# Side-chain recognition in a minibinder for a core-binding domain

The target was the core-binding (CB) domain-containing protein from Pseudonocardiaceae.

Target sequence: MTVGQWLDIWLATRHAIRPATQRIYTQLVRDYVKPGLGNVALTELTIGRVQAMFTSLLRANATRVRPLSATTLQRIREVLRAALNGAIRRG

Starting binder sequence: PKDFMDLLEDFLEELEANPNLTFEKAEEIAKKFYERAKENGVDLGEYSVRREIDPKTGSPIVVFEFRIQIVIYDLDTGDIDLRPNQ

All structures were generated by a model, and effects on binding were predicted from them, not measured.

## 1. R67K

In the starting design, binder loop residue R67 hydrogen-bonded to the backbone of target P67. The R67K variant ranked lower. Lysine made a backbone hydrogen bond to target R66 instead, suggesting that charge alone did not reproduce arginine's reach and geometry.

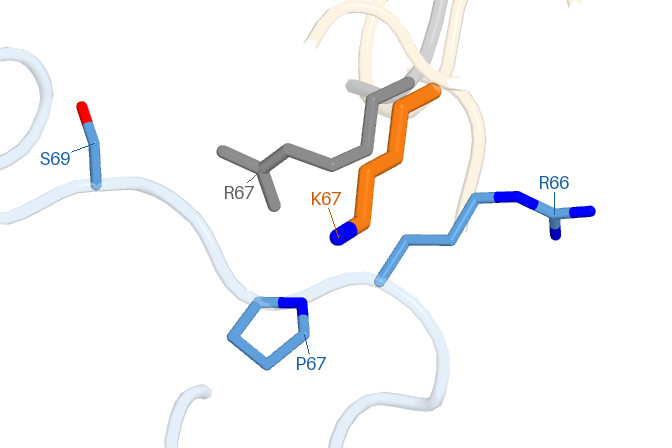
Binder edit R67K beside target R66, P67 and S69, with the old side chain in gray, the new one in orange and target residues in blue. These views use one predicted model apiece and draw its polar contacts as dashes; a bond that most other predictions lack is treated as absent in the text.

## 2. L12K and L82M

L12K replaced a first-helix leucine resting on target A20 and I24, and L82M a fourth-strand leucine lying against target R23, I24 and Q27. Computed binding fell sharply, and the binder could not be placed reliably. A charge facing nonpolar A20 and I24 was a plausible cause, although this variant did not separate the edits.

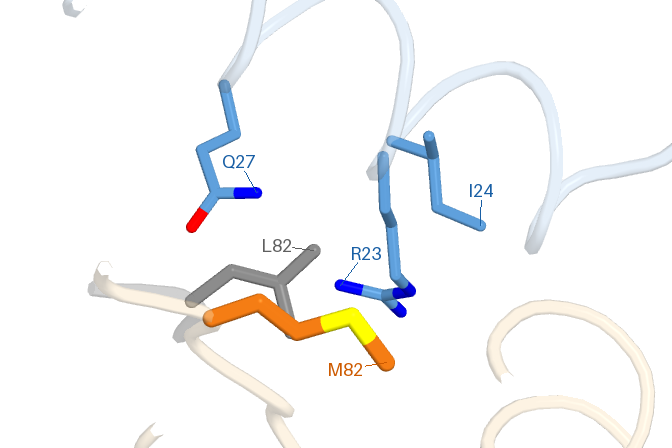
L82M laid onto the earlier pose, with target R23, I24 and Q27.

## 3. L8M and N85F

L8M altered a helix contact with target I24, and N85F a loop contact with target R66. The calculation strongly disfavored the pair. No dependable binding mode emerged, so the cost could have come from methionine's flexibility, phenylalanine's bulk or both.

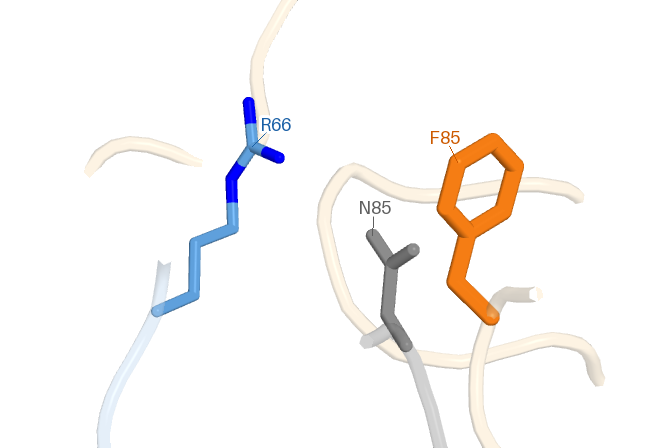
N85F with target R66.

## 4. E16M

E16M removed a first-helix carboxylate that formed a salt bridge with target R23. The predicted loss was large, and the binder's position became uncertain. Giving up the ion pair without a compensating contact may have unsettled this interface, though that need not mean the position required an acid.

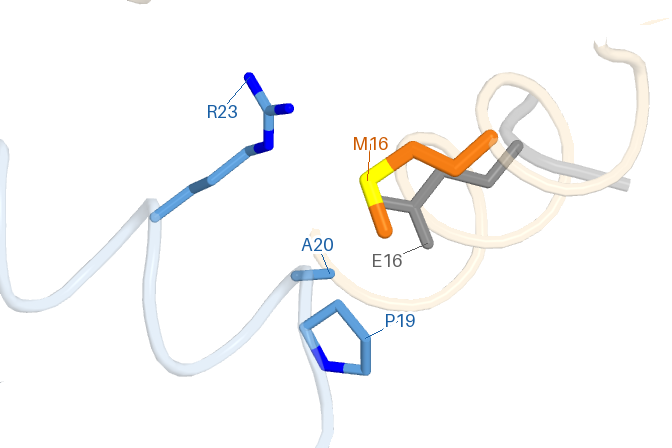
E16M with target P19, A20 and R23.

## 5. M5Y

M5Y put an aromatic ring in the first helix, where methionine had touched target T72 and R75. The variant came out far ahead in the prediction and replaced the starting design as the current lead.

Tyrosine kept both contacts, reached target I24 and T71, and hydrogen-bonded to T72. Its broad ring and polar tip apparently outweighed two losses elsewhere: the bond from binder R67 to target P67, and the contact of binder I68 with target L68.

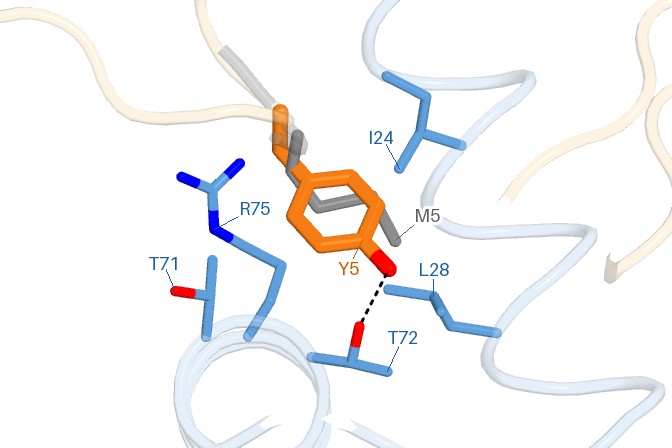
M5Y among target I24, L28, T71, T72 and R75.

## 6. E65M

E65M changed a second-strand residue with no persistent target contact. Computed binding was essentially unchanged, and the edit was not kept. Methionine found no steady partner either, which probably explained the indifference.

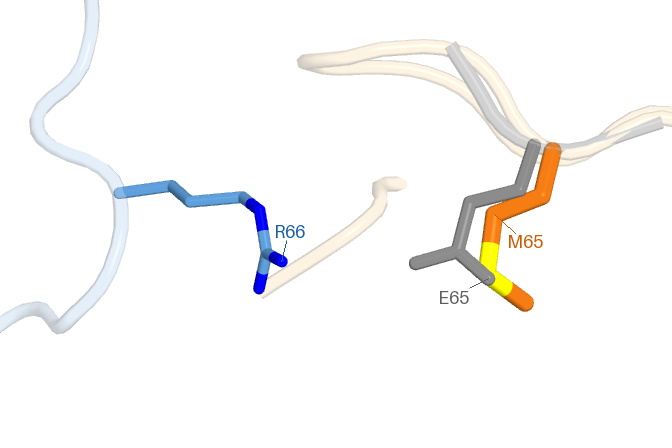
E65M with target R66.

## 7. L82M

L82M was now made alone, at the leucine that touched target R23, I24 and Q27 and made a backbone hydrogen bond to R30. The variant ranked about level with the current lead, which stayed in place.

Methionine preserved all those interactions, and binder E13 gained packing against target R18. This tolerance pointed to L12K as the likelier liability in variant 2, although that variant had lacked binder Y5.

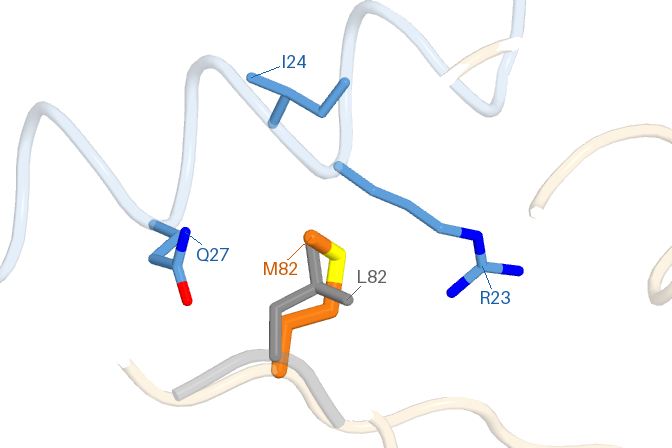
L82M against target R23, I24 and Q27.

## 8. I29L and I68N

I29L changed a second-helix residue without a steady target contact, and I68N a loop residue that grazed target T72. Computed binding went up, and both edits entered the current lead.

Binder L29 remained unengaged, while N68 only brushed target R66 and P67. A polar side chain may have suited this lightly engaged loop, but the contacts did not explain the gain or assign it to either edit.

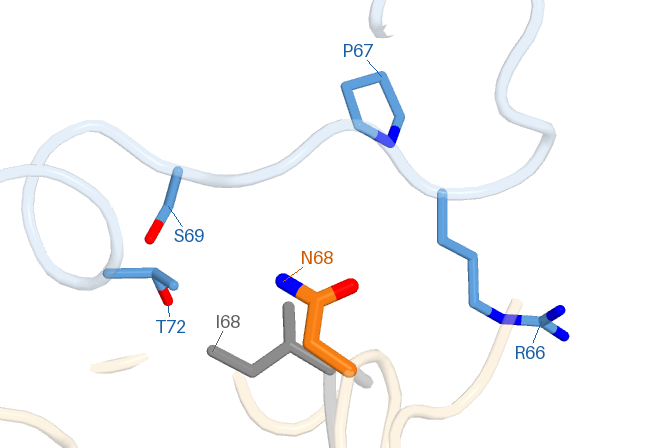
I68N with target R66, P67, S69 and T72.

## 9. L12I, E13V and Q69E

L12I altered the contact with target A20 and I24, E13V removed the helix's salt bridge to target R18, and Q69E charged a third-strand residue hydrogen-bonded to target Q27. The variant ranked far lower.

Binder I12 and E69 kept their partners, but V13 only skimmed target R18 and A20. The missing ion pair was the clearest suspect, although two β-branched residues could also have strained the helix. New polar contacts with target R66 and P67 did not make up the difference.

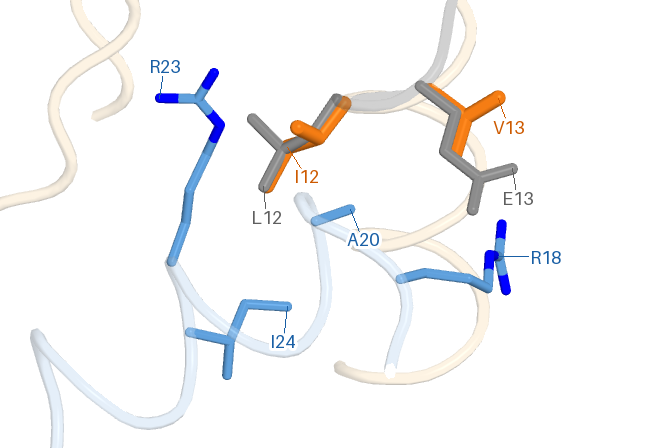
L12I and E13V with target R18, A20, R23 and I24.

## 10. Y5W, E16Y and P84R

Y5W enlarged the ring that lay among target I24, L28, T71, T72 and R75. E16Y replaced the salt-bridge partner of target R23, and P84R a fourth-strand proline resting on target D31. The calculation favored the combination, and all three edits joined the current lead.

The binder shifted its pose. Its W5 contacted target I24, Q27, L28, D31, Y32 and T72, with a hydrogen bond to Y32. Binder Y16 covered target P19 and A20, while binder R84 paired with target D31 despite the nearby positive charge of R30. Binder D3 and D6 gave up their salt bridges to target R75, and D3 moved to target L68 and S69. Broader aromatic packing and the new ion pair plausibly contributed, but no edit could be credited alone.

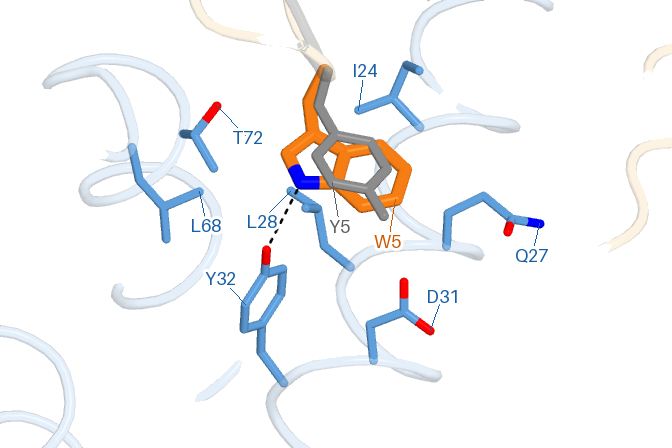
Y5W, with the old binder laid onto the new pose, among target I24, Q27, L28, D31, Y32, L68 and T72.

## 11. E13K and V42K

E13K reversed the charge of the residue that paired with target R18 and touched A20, while V42K changed a loop residue at the fringe of target R66. A large predicted loss followed. The pose moved, and neither lysine held a target contact. Replacing an attraction to R18 with a like charge was the likelier cause.

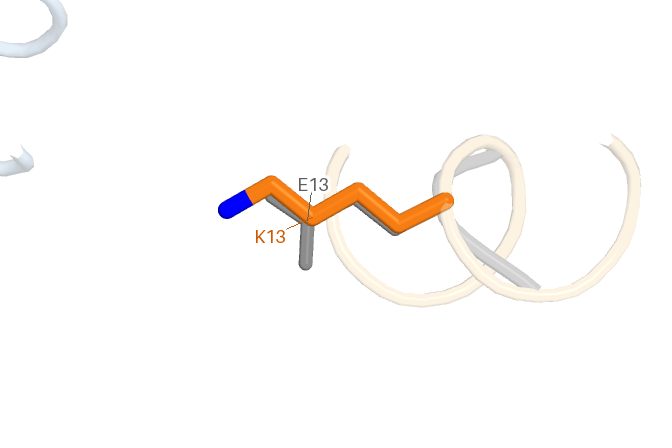
E13K, with the old binder laid onto the new pose and no target residue near enough to draw.

## 12. D3Q, L12E and D81I

D3Q changed a loop residue hydrogen-bonded to target S69 and T72, L12E the leucine on target A20, and D81I a strand residue in marginal contact with target R23. The variant came out far behind in the prediction, with no trustworthy placement. Disturbed hydrogen bonds or a charge at the nonpolar contact could have been responsible, the latter echoing L12K.

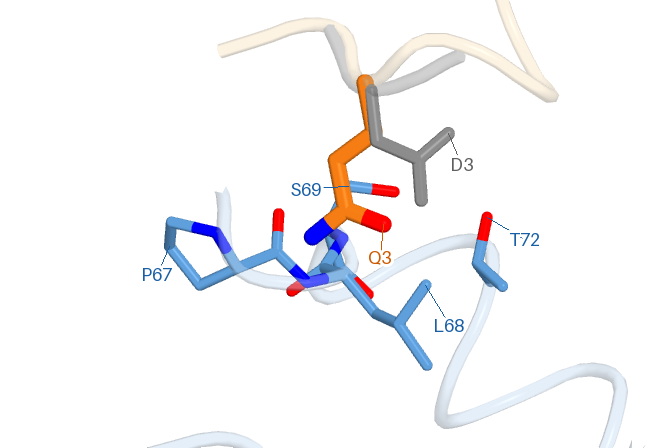
D3Q laid onto the earlier pose, with target P67, L68, S69 and T72.

## 13. D43H and R84I

D43H altered a loop residue with no stable target partner, and R84I removed the salt bridge to target D31. Computed binding dropped steeply.

In a shifted pose, binder I84 lay against target D31 and Y32, while binder H43 stayed unengaged. Binder D3 left target L68 and S69 and returned to R75. The lost ion pair may have helped hold the previous arrangement, although an effect of D43H could not be excluded.

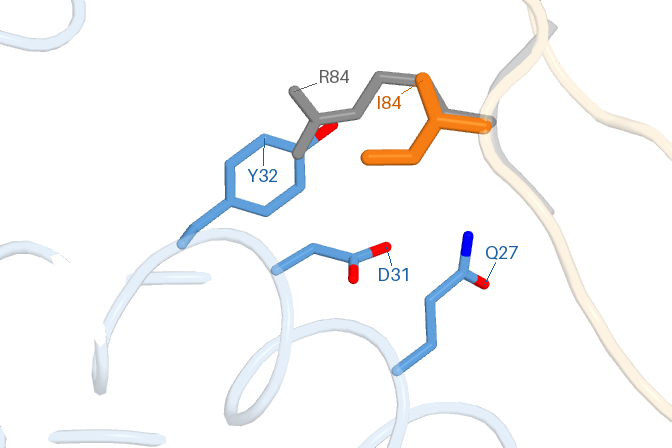
R84I, with the old binder laid onto the new pose, beside target Q27, D31 and Y32.

## 14. E13D

E13D shortened the acid that paired with target R18 and rested on A20. The calculation disfavored it. Aspartate kept the salt bridge but no longer packed against A20, and binder E9 also engaged target R18. Glutamate's extra methylene therefore seemed to matter, through packing or a better ion-pair geometry.

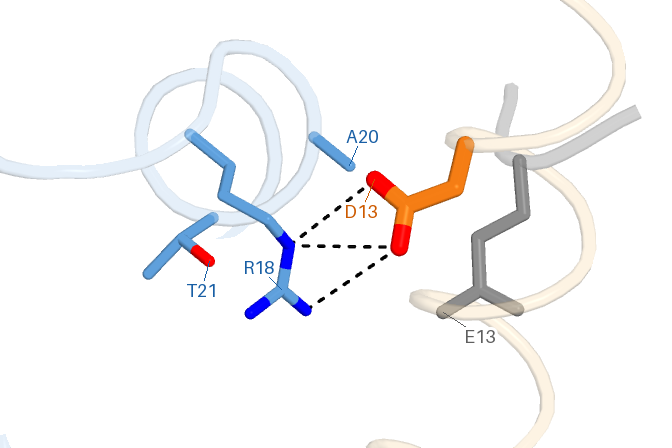
E13D with target R18, A20 and T21.

## 15. E9K and E13D

E13D again shortened the partner of target R18. It came with E9K, at a helix residue that touched target A20, T21 and I24, hydrogen-bonded to T21 and formed a salt bridge with R75. The variant ranked below the current lead.

Lysine retained the packing but lost both polar interactions and sat near target R18 and R75, where repulsion was likely. Binder D13 contacted target R18 and A20. Since E13D alone had also ranked lower, lysine's share remained uncertain.

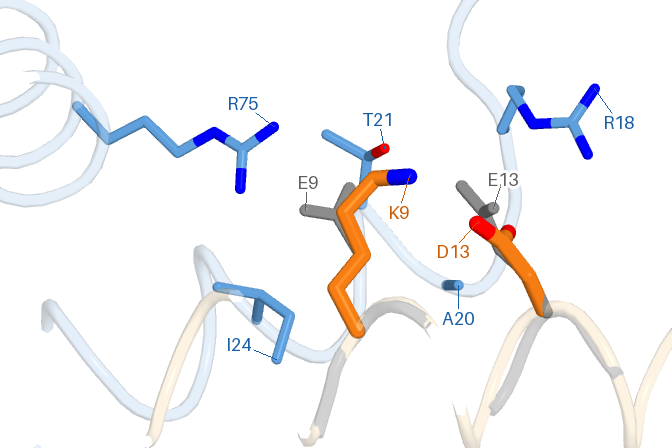
E9K and E13D with target R18, A20, T21, I24 and R75.

## 16. E9L, L12F and Y16K

E9L removed the carboxylate bonded to target T21 and R75, L12F enlarged the residue on target A20, and Y16K replaced the ring over target P19 and A20. The set was strongly disfavored by the calculation, and the model settled on no reliable complex. Lost polar bonds, crowding and another positive charge near the target's arginines were all possible causes.

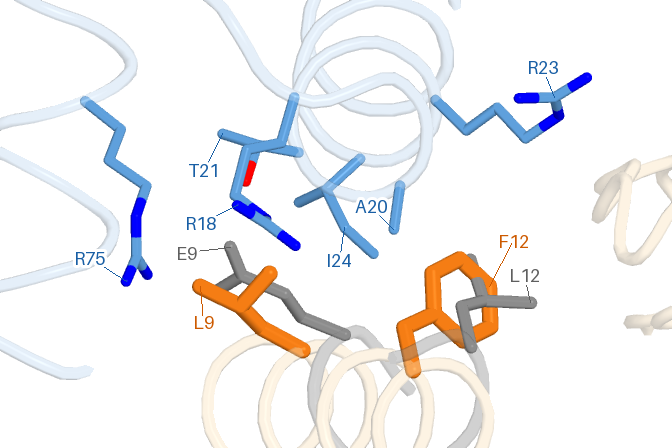
E9L and L12F with target R18, A20, T21, R23, I24 and R75.

## 17. E9D, E13D and D43R

E9D and E13D shortened the acids paired with target R75 and R18, respectively, while D43R reversed a loop charge with no steady target contact. The predicted loss was large, and the binding mode was left unresolved. Both helix charges survived, so insufficient reach was a reasonable explanation, though the added arginine may have contributed.

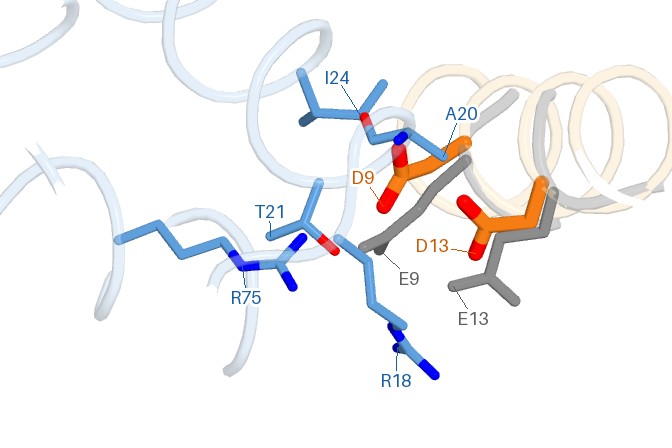
E9D and E13D laid onto the earlier pose, with target R18, A20, T21, I24 and R75.

## 18. L12Y, Y16G and D43S

L12Y enlarged the residue on target A20, Y16G removed the ring covering target P19 and A20, and D43S changed an unengaged loop residue. Computed binding went down.

Binder Y12 reached target A20, R23, I24 and Q27 and hydrogen-bonded to Q27, but binder G16 and S43 held no contacts. Binder Q69 gained hydrogen bonds to target Q27 and R30, while binder I80 lost its backbone bond to target R23. The missing ring and backbone bond, along with glycine's low helix propensity, may have outweighed the additions.

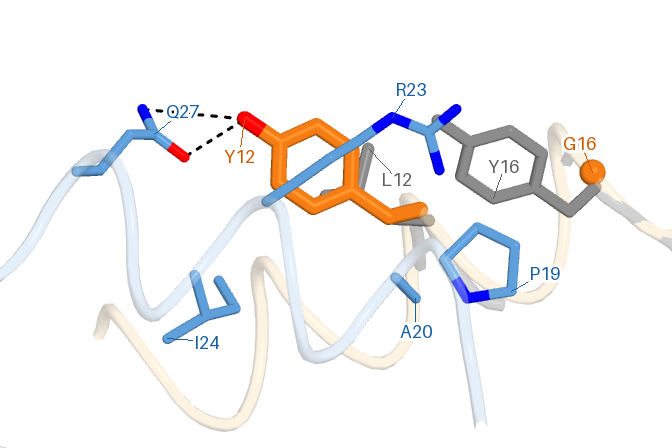
L12Y and Y16G with target P19, A20, R23, I24 and Q27.

## The final design and the target's preferences

Variant 10 was the best overall. It carried M5W, E16Y, I29L, I68N and P84R, ranked far above the starting design and had a confidently predicted interface.

Final binder sequence: PKDFWDLLEDFLEELYANPNLTFEKAEELAKKFYERAKENGVDLGEYSVRREIDPKTGSPIVVFEFRNQIVIYDLDTGDIDLRRNQ

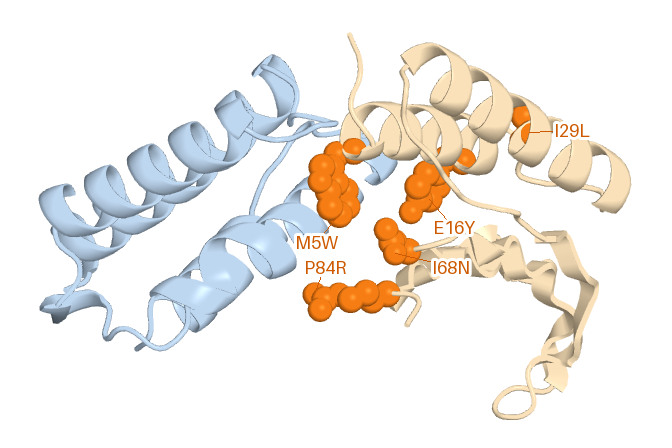
The whole final complex, with the target in pale blue, the binder in pale orange and side chains that differ from the start as orange spheres.

The predictions favored an interface carried mainly by the binder's first helix. The clearest preference was for a large aromatic residue able to hydrogen-bond at position 5, near target I24, L28 and T72. Tyrosine gave a large predicted gain alone, whereas tryptophan succeeded as part of a combination. Glutamates at binder positions 9 and 13 supplied both the charge and the reach to meet target R75 and R18. Binder L8, L12 and Y16 covered the nonpolar surface of target I24, A20 and P19.

Outside that helix, the favored arrangement had binder D3 hydrogen-bonded to target S69 and T72, and binder R84 paired with target D31, although neither position was edited alone. The backbone of binder I80 bonded to target R23, and binder position 82 accepted leucine or methionine.

The predictions argued against shortening, neutralizing or reversing the acids at binder positions 9 and 13, placing a charge at 12, using methionine, lysine or glycine at 16, or exchanging R84 for isoleucine. Most of these cautions rested on combined edits. Extra contacts elsewhere did not rescue variants that gave up the salt bridge to target R18 or D31.